How does a protein grip a helical surface where greasy side chains sit among charged and polar ones? It has to cover the hydrocarbon without burying a charge or stranding a hydrogen-bonding group. That is the problem this site on a DUF4325 domain-containing protein poses for a nanobody. All structures and effects here come from computer assessment of the interface, with nothing measured in the lab.

The target sequence: MQDLKIKEIVGDKCTGYNEGKRLFTILDSFLSKGISANVDMDGVVFASSSFFNAAFGELVLKYDIPFLRERLKFDKLSNKDKFLLSKSISLAKKVKEESTSDFSKATPASI

The starting nanobody: DVQLQESGGGLVQAGGSLRLSCAASGSVDSLIAMGWWRQAPGKEREFVARIARGGSTKLADSVKGRFTISIDSAENTLALQMNRLKPEDTAVYYCFALTDGRYWGQGTQVTVSS

Co-folded model of the target and the binder:
Amino acid sequence: MQDLKIKEIVGDKCTGYNEGKRLFTILDSFLSKGISANVDMDGVVFASSSFFNAAFGELVLKYDIPFLRERLKFDKLSNKDKFLLSKSISLAKKVKEESTSDFSKATPASI
Amino acid sequence: DVQLQESGGGLVQAGGSLRLSCAASGSVDSLIAMGWWRQAPGKEREFVARIARGGSTKLADSVKGRFTISIDSAENTLALQMNRLKPEDTAVYYCFALTDGRYWGQGTQVTVSS
Repeated sequence: MQDLKIKEIVGDKCTGYNEGKRLFTILDSFLSKGISANVDMDGVVFASSSFFNAAFGELVLKYDIPFLRERLKFDKLSNKDKFLLSKSISLAKKVKEESTSDFSKATPASI
Repeated sequence: DVQLQESGGGLVQAGGSLRLSCAASGSVDSLIAMGWWRQAPGKEREFVARIARGGSTKLADSVKGRFTISIDSAENTLALQMNRLKPEDTAVYYCFALTDGRYWGQGTQVTVSS
């Protein structure tokens, strides 16, 4: 289990894509080897939807959800951080599920 | 808000090629992925291809080896290169973007004649 202090990696403000991509790269390096990680947000005073999307939304597109649930832990997230993280995961999960060739789930044409 | 504008559709003979483009504008800072879905007359909308902002791709099995999805980060433009087109590929092709929500373009018609 690798303990990742986000403030030490990207700073106290996780403002956008570049900070999220930096974290994604580190997480991907561990997860690709089956190594678990703990994401510790202690001391982070701001984190954007762009940060969570880049770091975690893209992980959902790359890895199986059960694999991520087993190996990716979170600590010291504010309520706002939990909301943005949950939204990023939910949106990416929905797209991932809709990218399958499962015709039994198809719906009639609509906008 | 994200605005998507597709282009590049048209009429082509079987075996031919087309290149679709989709220009994204507006609030794209939180972009996770872009992609293409299609809908043939009387059929349900189906997935074609997606590309994550980080570059990983997914294609539907029916188009693997024939279609290639790419993104031009300099112009925020998604492209779909469609080779060896078949009549079964005839559909309206919709550009899709995933950001803080899900956004769709108006669609562009692709018609493949036998």

Numbering is sequential along each chain, with no antibody scheme. At the start, the binder's CDR1 loop meets target S50, N53, G57 and L61, while CDR2 reaches Y17, E58, L61 and S99. CDR3 lies along K87, L91, K94, V95 and E98, and framework residues W37 and F47 rest on target E98 and S99. Each mutant is built from and compared with the best design so far, called the reference.

Q: What happens with I to L at position 32, in CDR1?

A: Predicted affinity increases. Isoleucine packs against target N53, G57 and L61, and leucine adds E58 and A92. The two are isomers, but leucine branches farther from the backbone, which probably fits this spot better. Binder T99 also gains a backbone hydrogen bond to target N53. This mutant becomes the reference.

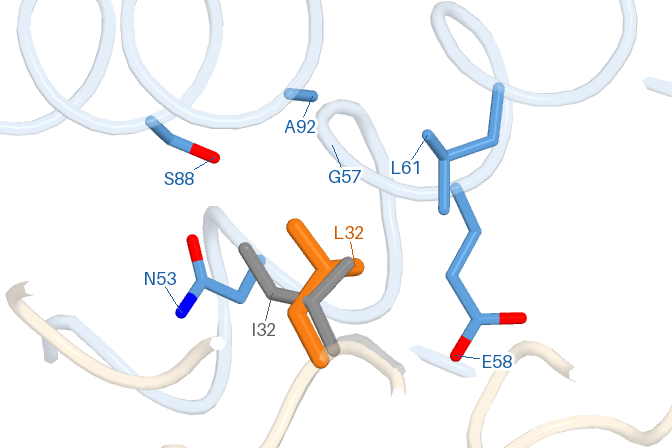
I to L at position 32, with the old side chain gray, the new one orange and target residues, including N53, L61 and A92, blue. Only one of the repeated predictions is pictured each time, with dashes for its possible hydrogen bonds; the text goes by what most predictions agree on, which may be fewer bonds.

Q: How about L to Q at position 32 with R to S at position 102, in CDR3?

A: The pair is predicted to weaken binding greatly, and no reliable pose emerges. Glutamine brings a polar amide to leucine's place beside target L61 and A92, while serine cannot replace arginine's salt bridge to target E98. Either could be costly.

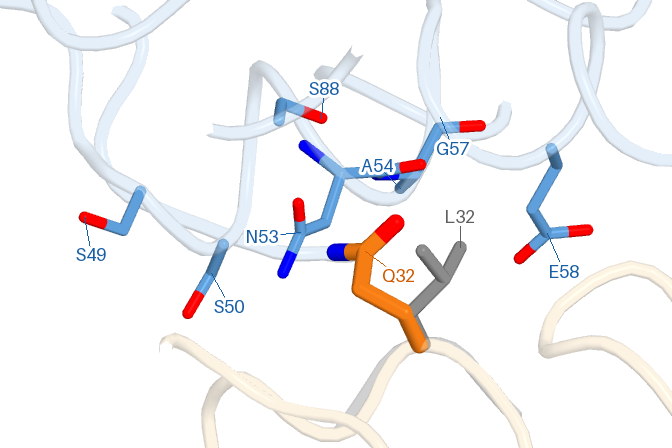
L to Q at position 32, overlaid on the reference pose near target N53, G57 and E58.

Q: And L to D at position 32 with R to K at position 102?

A: Predicted affinity decreases sharply, again without a dependable model of the complex. Lysine preserves the positive charge at 102, so the likelier culprit is aspartate, which would put a negative charge beside target E58.

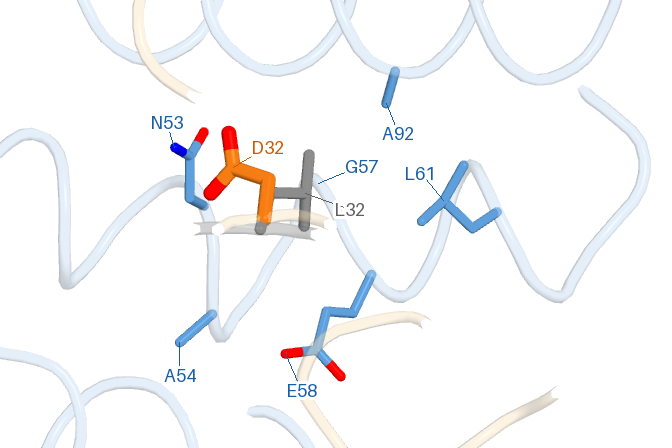
L to D at position 32, overlaid on the reference pose near target N53, E58 and L61.

Q: What follows from L to I at position 32 plus R to K at position 53, in CDR2?

A: There is a large decrease in predicted affinity. Lysine lies against target Y17 as arginine does, but isoleucine loses L61 and A92. That lost packing may outweigh a new contact between binder L98 and target A92, though lysine could share the blame.

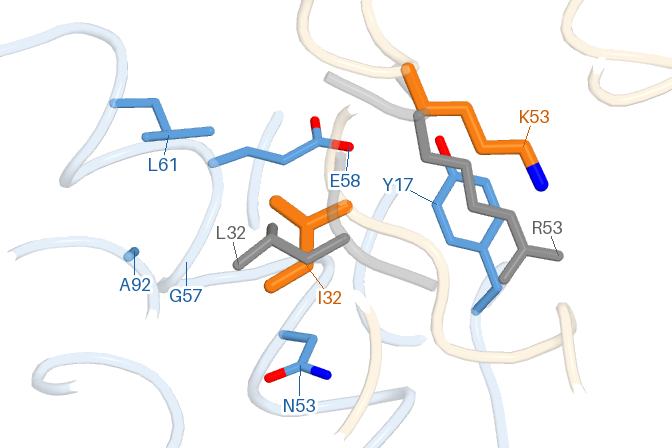
L to I at position 32 and R to K at position 53, with target Y17, L61 and A92.

Q: What about S to D at position 56, in CDR2, and T to V at position 99, in CDR3?

A: Together they are predicted to strengthen binding. Serine has no steady partner, whereas aspartate packs against target K62, a complementary charge. Valine keeps threonine's backbone hydrogen bond to target N53, and binder R50 gains one to the backbone of target L61. The credit cannot be divided, and both changes enter the reference.

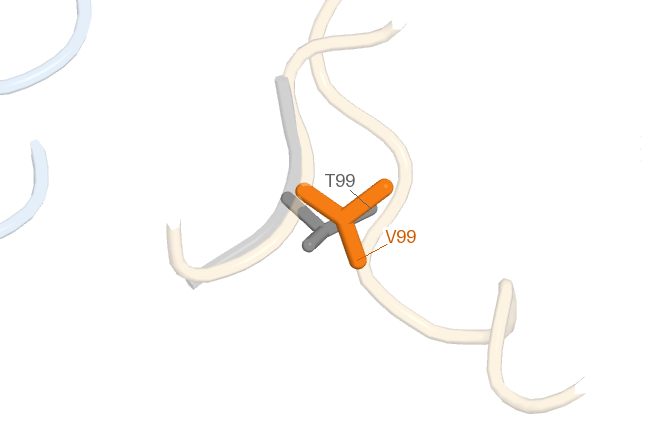
T to V at position 99, with no target residue close enough to draw.

Q: How does A to P at position 52, in CDR2, fare alongside L to I at position 98, in CDR3?

A: Predicted affinity decreases steeply. Proline adds target L61 to alanine's contact with E58, but isoleucine keeps only V95, losing leucine's hold on L91. The binder shifts, and its R50 lets go of L61. Binder D56 now forms a salt bridge with target K62, evidently too little compensation.

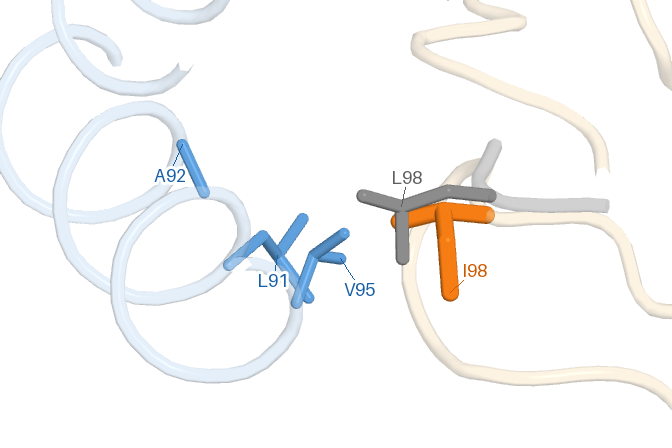
L to I at position 98, with target L91, A92 and V95.

Q: Suppose L to I at position 32 comes with R to F at position 53?

A: Binding is predicted to weaken severely, and the complex cannot be modelled with confidence. Phenylalanine could in principle stack on target Y17, but it lacks arginine's charge and flexibility. With leucine's packing also disturbed, the cause stays unresolved.

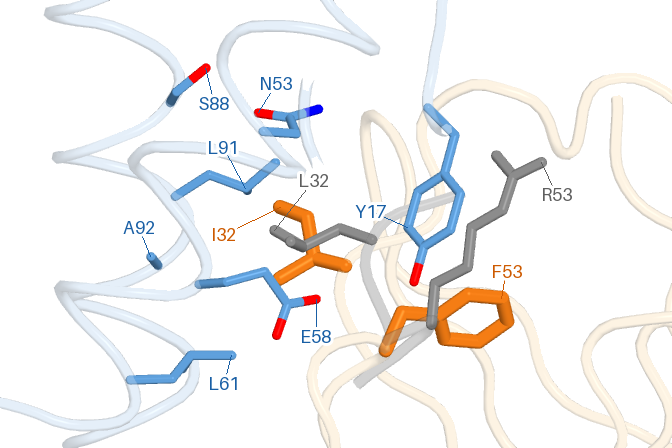
L to I at position 32 and R to F at position 53, with target Y17, N53 and L61.

Q: What does D to N at position 29, in CDR1, do?

A: Predicted affinity is essentially unchanged. Both residues hydrogen-bond to target S50 through their backbone, which may be why the charge matters little. Binder R50 loses its hydrogen bond to target L61 at no apparent cost. The reference keeps aspartate.

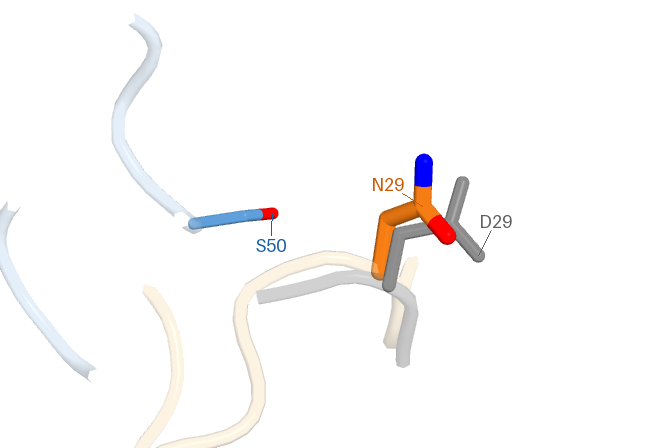
D to N at position 29, beside target S50.

Q: What comes of L to I at position 32 with D to S at position 56?

A: These changes are predicted to weaken binding substantially. Of leucine's partners, isoleucine retains only target N53. Serine trades packing on target K62 for a hydrogen bond to E58, and binder S30 likewise trades packing on target S49 and S50 for a bond to S50. The new hydrogen bonds seem a poor exchange.

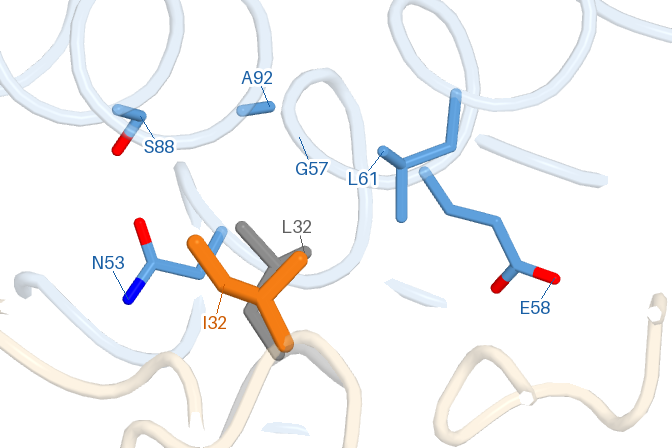
L to I at position 32, with target N53, G57, E58 and L61.

Q: Next, what of L to F at position 32 and G to S at position 54, in CDR2?

A: Predicted affinity decreases drastically, leaving no trustworthy pose. Phenylalanine may be too bulky for leucine's space. Serine could also disturb the turn where glycine's backbone hydrogen-bonds to target E58.

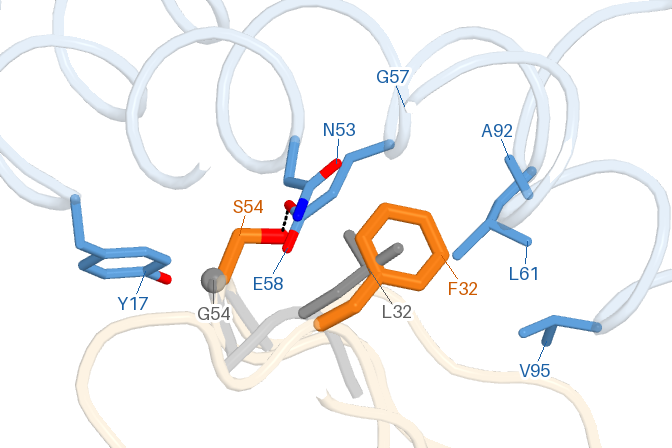
L to F at position 32 and G to S at position 54, with target Y17, G57, E58 and L61.

Q: How do G to Y at position 54 and V to N at position 99 behave together?

A: A major weakening of binding is predicted, with the binder's placement uncertain. In the reference, both positions bond through their backbones, to target E58 and N53 respectively. New side chains could upset those bonds by crowding or by reshaping a loop.

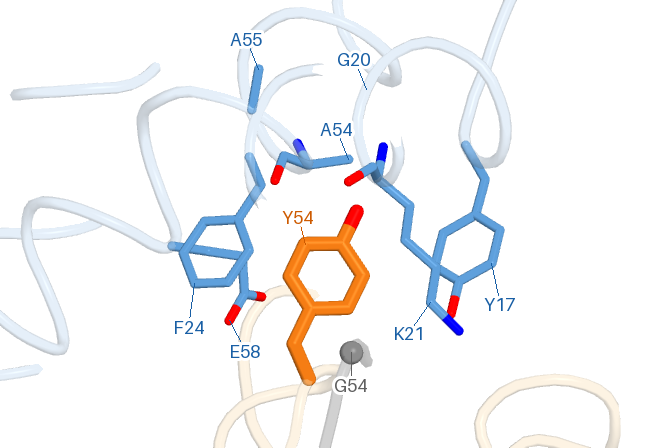
G to Y at position 54, with target Y17, K21, F24 and E58.

Q: What does L to I at position 32 do alone?

A: Predicted affinity decreases. Isoleucine touches only target N53, giving up G57, E58, L61 and A92, and binder V99 loses its backbone bond to N53. This isolates the value of leucine's shape. The milder loss suggests that the accompanying changes also hurt in the earlier isoleucine pairs.

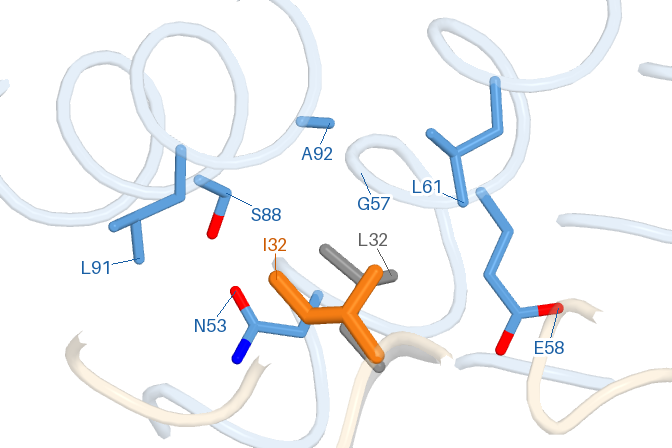
L to I at position 32, with target N53, L61 and A92.

Q: What about G to L at position 54 with R to Y at position 102?

A: The combination is predicted to weaken binding. Leucine keeps the backbone bond to target E58 and adds packing on Y17, K21, F24 and E58, while tyrosine swaps the E98 salt bridge for contact with target V95. However, binder S30, R50 and A52 lose packing, so making room for leucine may cost more than it returns.

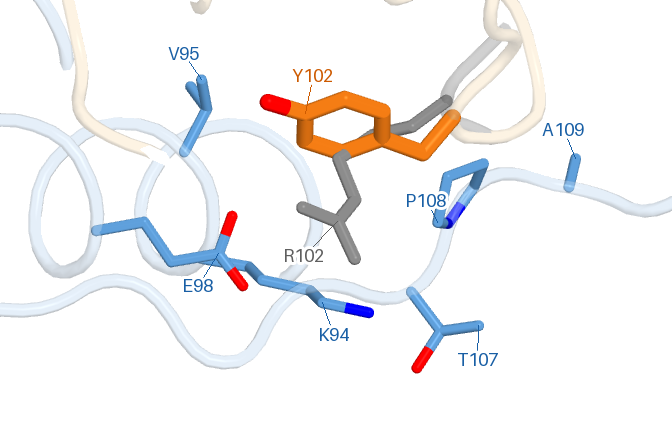
R to Y at position 102, with target K94, V95 and E98.

Q: How does CDR2 take R to L at position 50 and R to N at position 53?

A: Predicted affinity decreases heavily. Arginine 50 hydrogen-bonds to target S99 and the L61 backbone, which a leucine side chain cannot do. Leucine packs on target V95 instead, and the binder shifts. Asparagine still meets target Y17. Removing both positive charges near the acidic E58 may also contribute.

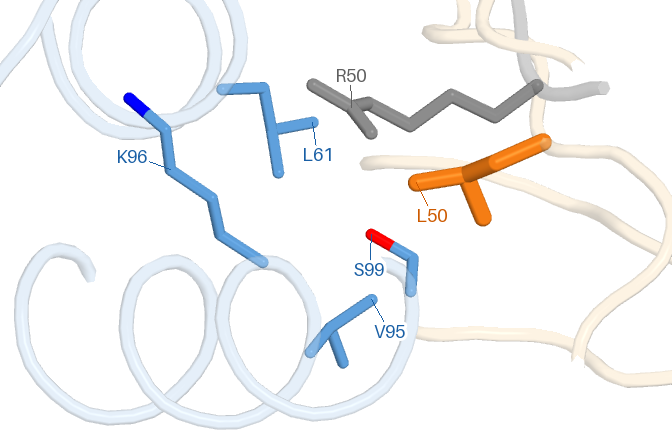
R to L at position 50, with target L61, V95 and S99.

Q: What is the effect of D to V at position 100, in CDR3?

A: This single change is predicted to weaken binding dramatically, and no convincing pose remains. Aspartate only grazes target K87 and L91, so the contacts do not explain the result. It may support the loop's shape or offer a useful charge near K87.

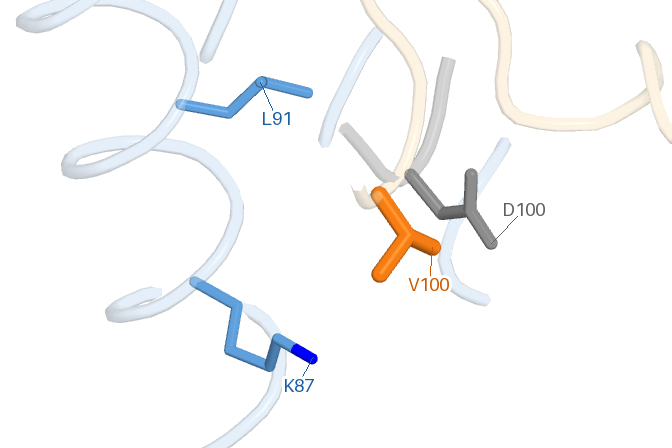
D to V at position 100, with target K87 and L91.

Q: And R to Y at position 102 by itself?

A: Predicted affinity holds about level. Arginine forms a salt bridge with target E98 but sits near the like charge of K94. Tyrosine gives up both and packs on L91, K94 and V95, apparently an even trade, so arginine stays. This points to leucine 54 as the liability in the earlier pair.

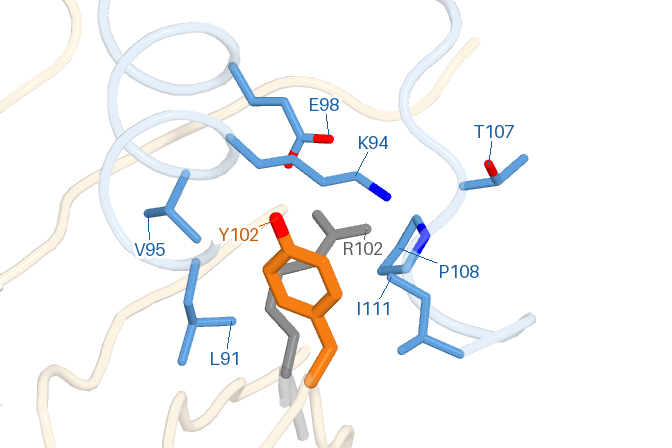
R to Y at position 102, with target L91, K94, V95 and E98.

Q: What results from D to Y at position 56 and R to K at position 102?

A: Predicted affinity increases. Tyrosine extends aspartate's packing on target K62 to include L61, although binder R50 loses its contacts with L61. Lysine keeps the E98 salt bridge without arginine's close approach to K94. Broader packing and less repulsion could both help, and the pair joins the reference.

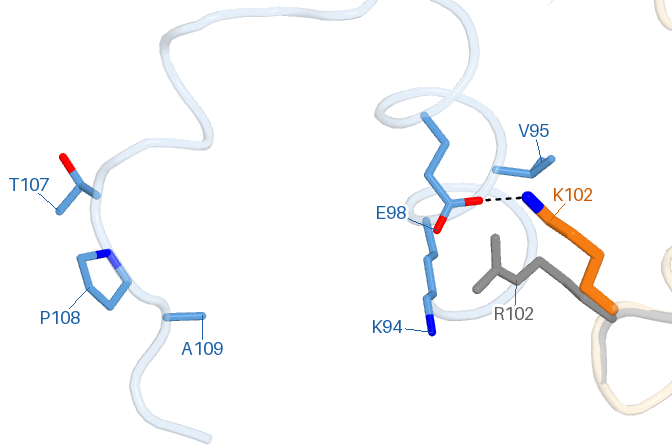
R to K at position 102, with target K94 and E98.

Q: What happens with L to N at position 32 and G to R at position 54?

A: Binding is predicted to weaken markedly, and the model finds no credible arrangement. Asparagine puts a polar group in leucine's largely greasy seat, and arginine adds bulk where glycine bonds to target E58. Either may be responsible.

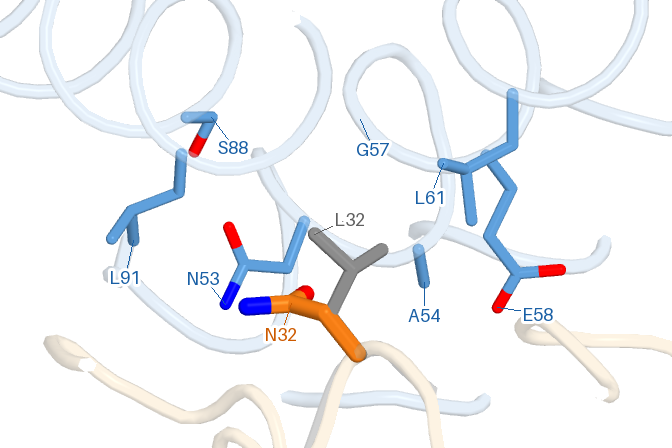
L to N at position 32, overlaid on the reference pose near target N53, E58 and L61.

The best design overall carries L32, Y56, V99 and K102. Its interface is modelled with confidence, and its predicted affinity is far above that of the starting nanobody.

Its sequence: DVQLQESGGGLVQAGGSLRLSCAASGSVDSLLAMGWWRQAPGKEREFVARIARGGYTKLADSVKGRFTISIDSAENTLALQMNRLKPEDTAVYYCFALVDGKYWGQGTQVTVSS

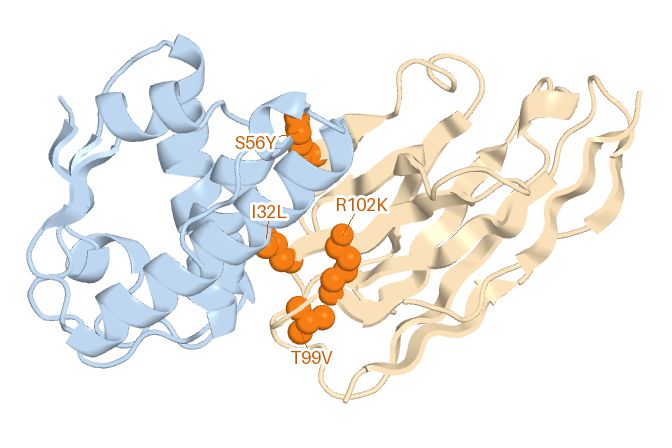
The final complex, with the target pale blue, the binder pale orange and side chains that differ from the start as orange spheres.

So what does this target want? The predictions most clearly favor leucine at binder position 32, against target N53, G57, E58, L61 and A92. Even isoleucine falls short, and polar or aromatic replacements, tried only in pairs, all fare badly. Binder F96 and L98 cover target V95, with L98 also reaching L91. At the charged margins, the favored combination is tyrosine at 56, lying on target L61 and K62, and lysine at 102, pairing with target E98.

Backbone hydrogen bonds from binder positions 29, 30, 54 and 99 hold target S50, N53 and E58. Position 29 accepts asparagine as well as aspartate, while 54 appears best left as glycine. The predictions also favor keeping R50 and R53 and avoiding valine in place of D100, however light its contact looks. Above all, they caution against adding contacts in one spot at the expense of the packing around it.